# Refining a nanobody against a YbjN domain-containing protein

The target is a YbjN domain-containing protein from a Chloroflexota bacterium, possibly a single domain: MSKLDPFLEHLRFLGYEVQPDEQYVRAYHPTRWNLLVREFRGGVLFTTFLGGSAYAKQHPEAYLALINALNRGATVARFYADKDNDLVMEAYWPGPYDRESFAQFMDLWDEDTREHLVQQRDAPRFFE

The starting nanobody: QVQLQESGGGLVQAGGSLRLSCAASGTLARFDYVGWYRQAPGKERELVAGINAIGLTSYADSVKSRFTISRDNAKNTVYLQMNSLKPEDTAVYYCAASENLARRGLYWGQGTQVTVSS

The target site spans strands carrying Tyr28, Leu35, Phe49 and Asp82, a loop around Trp33, helical residues including Val118 and Pro124, and the terminal Glu128. Numbering is sequential along each chain. Mutated residues are always the binder's, and their contact partners the target's. All structures and outcomes here are computed; none is measured.

1. What happens with serine in place of Asn100 and histidine in place of Leu101? In CDR3, Asn100 grazes Phe49, while Leu101 rests against Arg26, Tyr28, Asn34, Leu35 and Leu36. Predicted binding is weaker. The mutant has no reliable pose, but histidine may be too polar for leucine's niche.

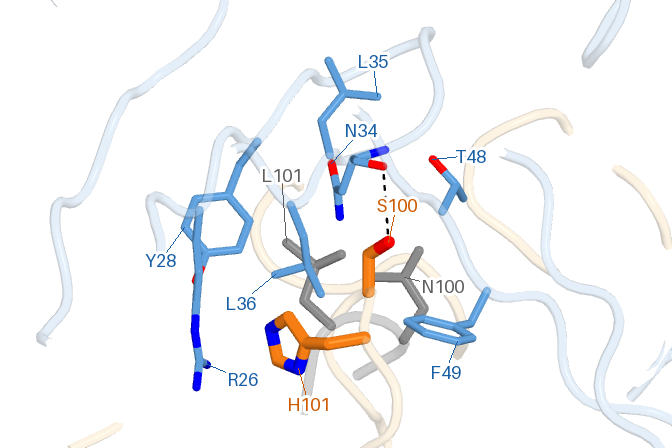
Histidine 101 and serine 100 near target Tyr28, Leu35 and Phe49, with old side chains gray, new ones orange and target residues blue. Here and below, any dashes link polar atoms that lie close in one sampled model; the description keeps to bonds found in a majority of the models.

2. How about arginine in place of Asp32, asparagine in place of Tyr33, glutamine in place of Leu101 and leucine in place of Arg103? In CDR1, Asp32 brushes Phe49 and Tyr33 meets Glu128; in CDR3, Leu101 fills its niche and Arg103 touches Phe49 and pairs with Asp82. The calculation disfavors this mutant. Its placement is uncertain; losing both a hydrophobic anchor and a salt bridge plausibly hurts.

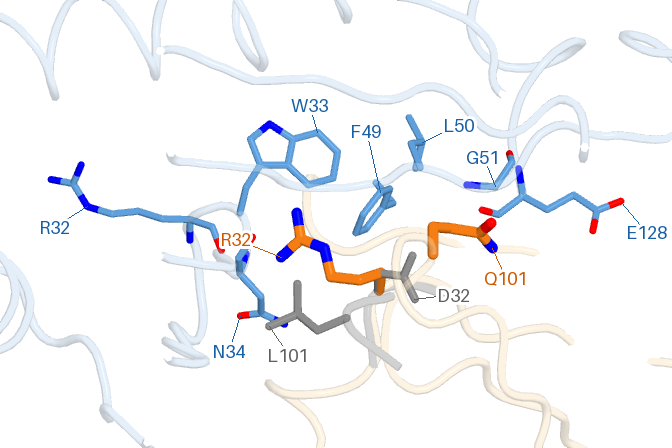
Glutamine 101 and arginine 32, overlaid on the earlier pose, with target Trp33, Asn34 and Phe49.

3. What of leucine in place of Arg30 and proline in place of Arg103? Arg30, in CDR1, lies against Tyr28; Arg103 engages Phe49 and Asp82. Predicted affinity decreases. No dependable pose shows why, though proline cannot form arginine's salt bridge.

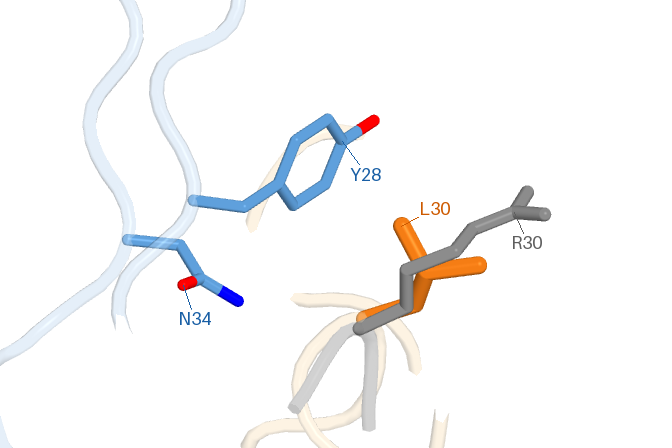
Leucine 30 with target Tyr28 and Asn34.

4. What does phenylalanine in place of Ala29 do? This CDR1 alanine touches Pro30 and has a backbone hydrogen bond to Asn34. Predicted binding is stronger, and the mutant becomes the working design. Phe29 lies against Tyr28, and the aromatic contact probably outweighs the lost hydrogen bond from binder Glu99 to that tyrosine.

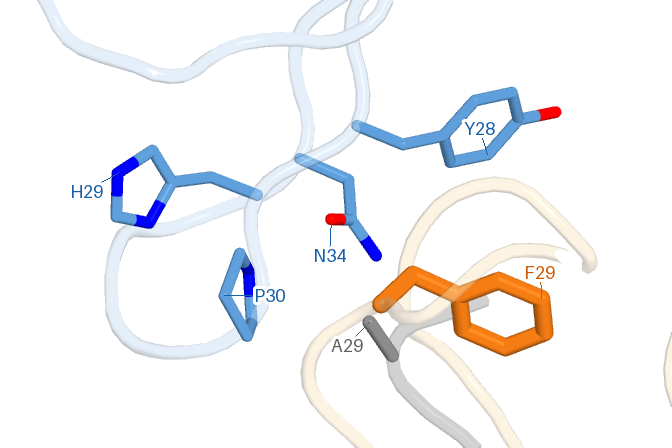
Phenylalanine 29 with target Tyr28, Pro30 and Asn34.

5. How do arginine in place of Tyr33 and tyrosine in place of Ile54 fare? Tyr33 touches Glu128; Ile54, in CDR2, now nestles among Leu50, Leu117, Val118, Ala123, Pro124 and Phe127. The pair is disfavored by the calculation. Arg33 gains a salt bridge to Glu128, but Tyr54 reaches only Trp33 and Val118, suggesting a costly loss of hydrophobic packing.

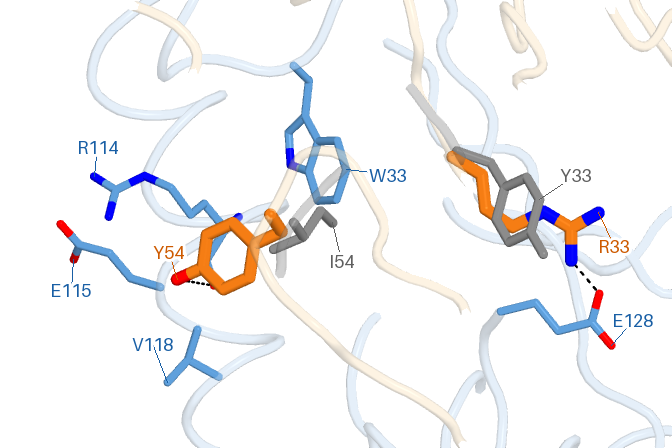
Tyrosine 54 and arginine 33 with target Trp33, Val118 and Glu128, the old binder overlaid on the new pose.

6. What follows from glycine in place of Glu99 and proline in place of Arg104, both in CDR3? Glu99 hydrogen-bonds to Asn34; Arg104 bonds to Asp84's backbone and pairs with Asp86. Predicted binding is far weaker. No trustworthy pose emerges; the mutations remove polar side chains and may distort the loop.

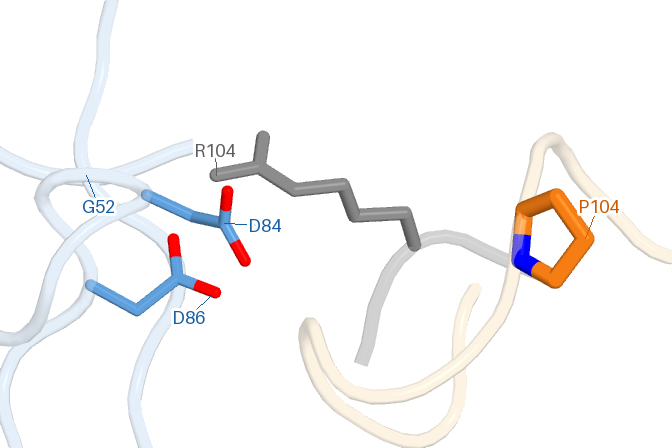
Proline 104, overlaid on the earlier pose, with target Asp84 and Asp86.

7. What about leucine in place of Arg30 and tyrosine in place of Leu56? Arg30 now touches Arg32 and Trp33, with backbone bonds to His29 and Asn34; Leu56, in CDR2, meets Pro124 and Arg125. Predicted affinity is about the same, so the working design stays. Leu30 keeps the backbone bonds, which may explain its tolerance, while Tyr56 meets Ala123, Pro124 and Phe127 and bonds to Leu117's backbone.

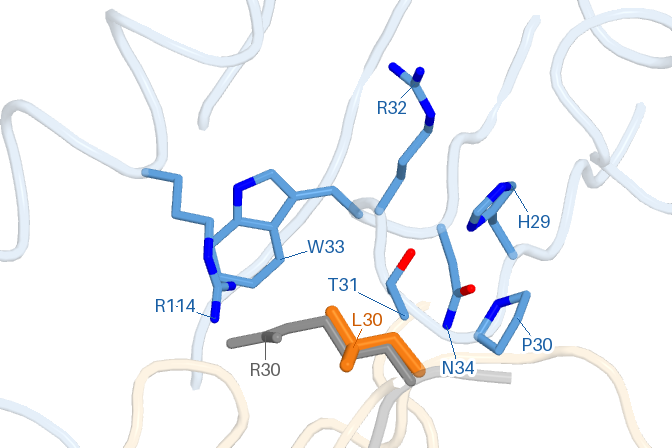
Leucine 30 with target His29 through Asn34.

8. What comes of phenylalanine in place of Leu56 and isoleucine in place of Leu101? Leu56 touches Pro124 and Arg125; Leu101 occupies its niche beside Tyr28. Predicted affinity increases, and both mutations carry forward. Ile101 keeps leucine's partners, while Phe56 spreads over Leu117, Val118, Ala123, Pro124 and Phe127. That nonpolar coverage may help, as may hydrogen bonds gained by binder Asn52 and Glu99.

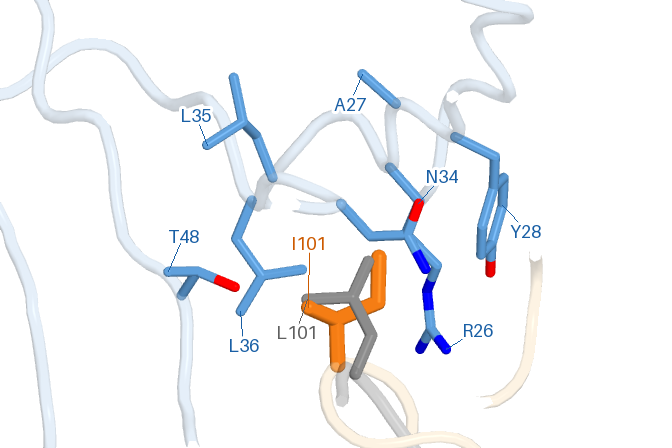
Isoleucine 101 with target Arg26, Tyr28 and Leu36.

9. And with leucine in place of Asp32 and glycine in place of Asn100? Both old residues only skim Phe49. The calculation strongly disfavors the mutant. Leu32 still skims Phe49, Gly100 holds no lasting contact, and binder Ile101 leaves Arg26 and Tyr28 while gaining Asp86. Although binder Arg103 adds polar contacts, the mutations may unsettle CDR3.

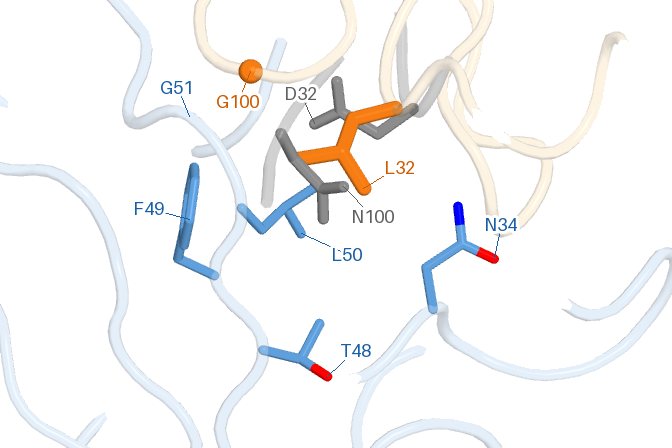
Leucine 32 and glycine 100 with target Asn34, Phe49 and Leu50.

10. What results from proline in place of Arg30, phenylalanine in place of Asn52, asparagine in place of Ser58 and leucine in place of Ile101? Arg30 here touches Tyr28 and bonds to Gln19. In CDR2, Asn52 meets Leu50 and Glu128, and Ser58 lacks a steady partner; Ile101 fills the niche. Predicted binding is stronger, and all four join the working design. Phe52 contacts Trp33, Leu50, Phe127 and Glu128, and Asn58 reaches Pro124 and Arg125; Pro30 makes little contact, and Leu101 stays beside Tyr28. Binder Tyr37 bonds to Glu128, and binder Asp61 pairs with Arg125. Burying the new ring plausibly helps, but no mutation is tested alone.

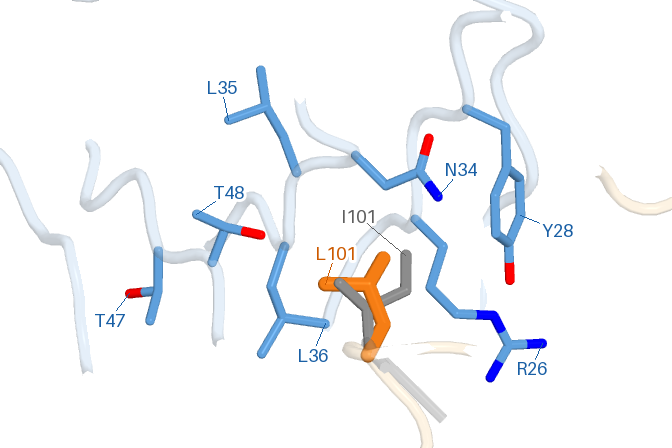
Leucine 101 with target Tyr28, Asn34 and Leu35.

11. How does a mutant fare with valine in place of Asp32, leucine in place of Phe52, tryptophan in place of Phe56 and arginine in place of Ser98? Asp32 grazes Asn34, and Ser98, in CDR3, grazes Glu128; Phe52 lies by Trp33 and Phe127, and Phe56 by Val118 and Pro124. Predicted affinity decreases. Val32, Trp56 and Arg98 all add contacts, but Leu52 merely brushes Leu50, so the missing ring is a likely cost.

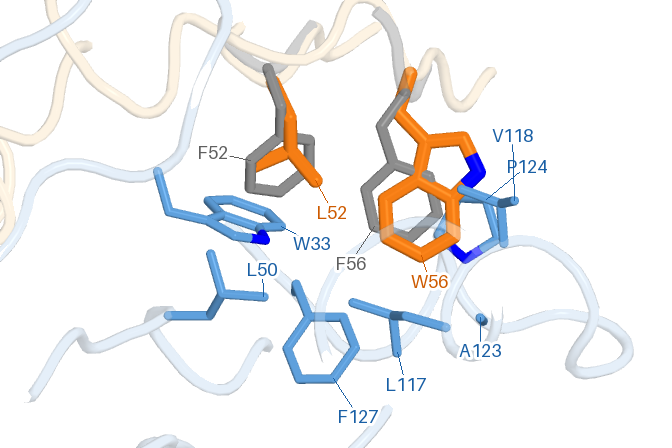
Tryptophan 56 and leucine 52 with target Trp33, Leu50, Val118 and Phe127.

12. What about leucine in place of Phe56 and tryptophan in place of Asn58? Phe56 covers Leu117, Val118, Ala123 and Pro124; Asn58 meets Pro124 and Arg125. Predicted binding hardly changes, and neither is kept. Leu56 retains Val118 and Pro124, perhaps enough, and the larger Trp58 finds no new partners.

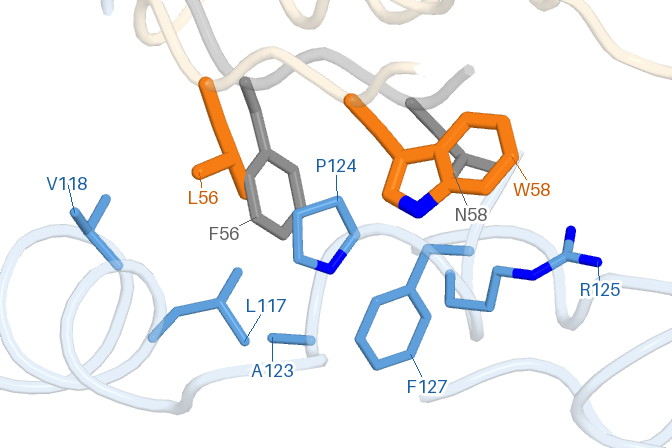
Leucine 56 and tryptophan 58 with target Val118, Pro124 and Arg125.

13. What do tyrosine in place of Phe56 and glutamine in place of Leu101 bring? Phe56 covers the same helical patch; Leu101 touches Tyr28, Asn34 and Leu35. Predicted binding is weaker. Both newcomers hydrogen-bond to the target backbone, and Tyr56 keeps the packing, but Gln101 loses Tyr28 and Leu35. A polar amide probably suits this niche poorly.

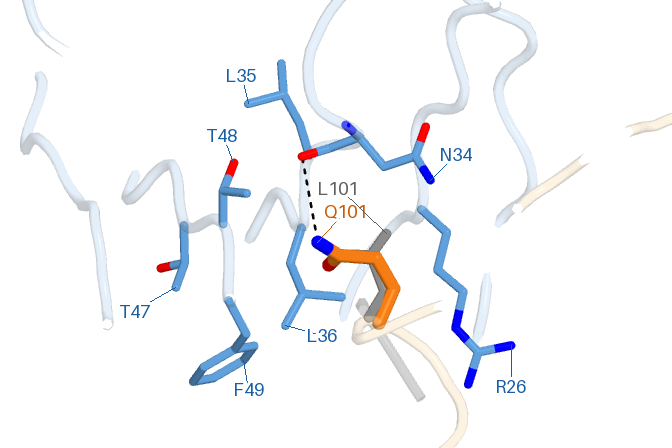
Glutamine 101 with target Asn34, Leu35 and Leu36.

14. What happens with isoleucine in place of Ala53 and methionine in place of Phe56? Ala53, in CDR2, scarcely reaches Pro30 and Thr31; Phe56 sits on the helical patch. The calculation favors this mutant, which becomes the working design. Ile53 presses against Pro30, Thr31 and Trp33, and Met56 retains Leu117, Val118 and Pro124. Filling space beside the target loop may help, though the two effects cannot be separated.

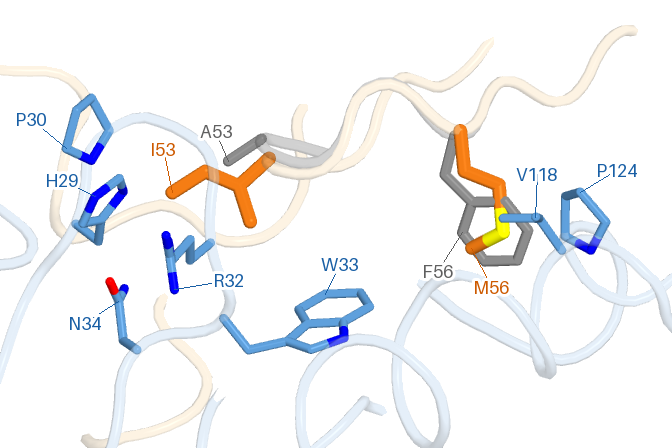
Methionine 56 and isoleucine 53 with target Pro30, Trp33, Val118 and Pro124.

15. What does tyrosine in place of Asn100 do? Asn100 now rests on Phe49 and Leu50. Predicted affinity is essentially unchanged, and asparagine stays. Tyr100 adds Gly51 and a hydrogen bond to Glu128's backbone; the contacts do not explain why this brings no gain.

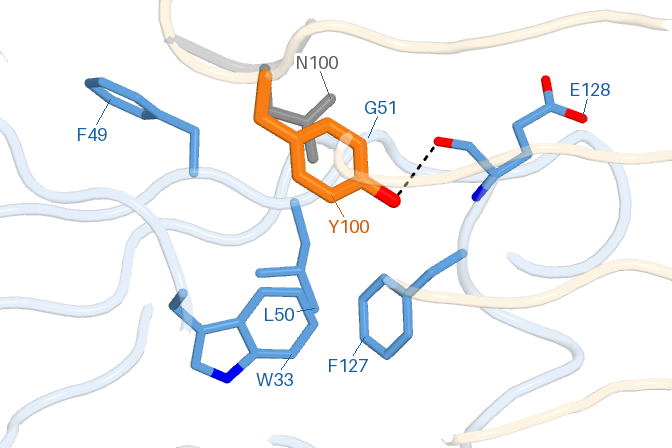
Tyrosine 100 with target Phe49, Leu50, Gly51 and Glu128.

16. How about valine in place of Phe29, leucine in place of Ile54, serine in place of Thr57 and tyrosine in place of Ala102? Phe29 engages Tyr28, Pro30 and Asn34; Ile54 meets Arg32, Trp33 and Arg114. Thr57, in CDR2, grazes Pro124, and Ala102, in CDR3, has no regular partner. Predicted affinity decreases sharply. The binder shifts, and of the new residues only Leu54 keeps even slight contact, with Val118. Losing the packing at 29 and 54 together is a likely cause.

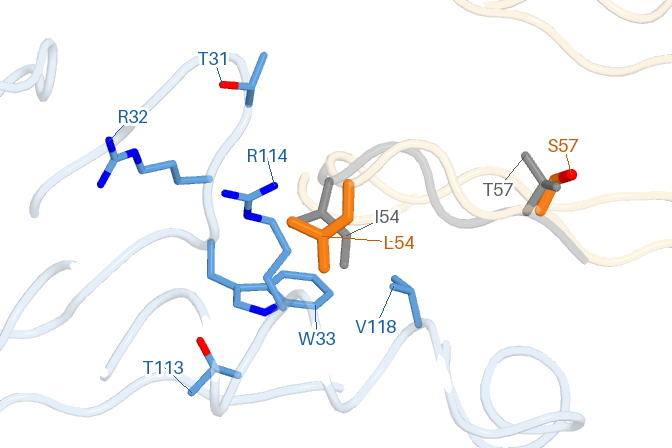
Leucine 54 and serine 57 with target Trp33, Arg114 and Val118.

17. What of phenylalanine in place of Tyr33, which leans on Glu128? Predicted binding is about level, and tyrosine stays. Phe33 keeps that contact, suggesting the hydroxyl contributes little.

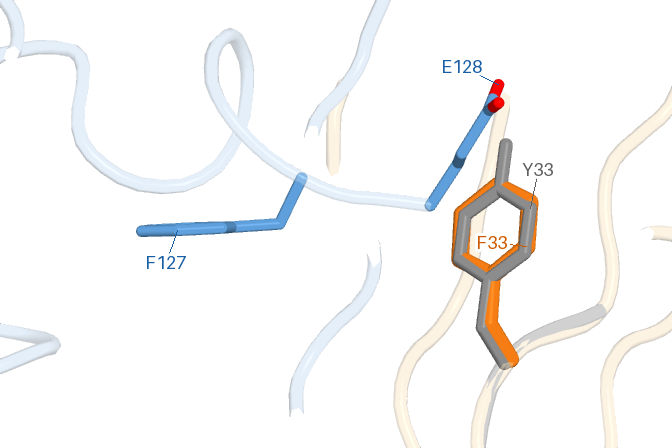
Phenylalanine 33 with target Phe127 and Glu128.

The best design is mutant 14, with predicted binding far stronger than the start's and a confidently modelled interface. It carries Phe29, Pro30, Phe52, Ile53, Met56 and Asn58: QVQLQESGGGLVQAGGSLRLSCAASGTLFPFDYVGWYRQAPGKERELVAGIFIIGMTNYADSVKSRFTISRDNAKNTVYLQMNSLKPEDTAVYYCAASENLARRGLYWGQGTQVTVSS

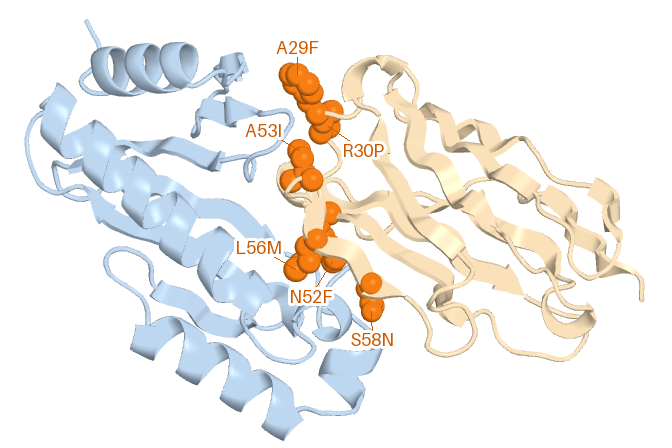
The final complex, target pale blue and binder pale orange, with side chains that differ from the start as orange spheres.

The predictions favor broad nonpolar packing: aromatic rings at binder 29, against target Tyr28, and at 52, against target Trp33 and Phe127; isoleucines at 53 and 54 along the target's Trp33 loop; a hydrophobic residue such as methionine or phenylalanine at 56; and leucine or isoleucine at 101. Around this, binder Asn58 meets target Pro124 and Arg125, and binder Arg103 pairs with target Asp82, Asp84 and Asp86. Only Phe29's benefit is shown in isolation. Judging from combined mutations, the predictions disfavor polar residues at 101, smaller side chains at 29 or 52, replacing Ile54, and glycine or proline at the CDR3 positions tried.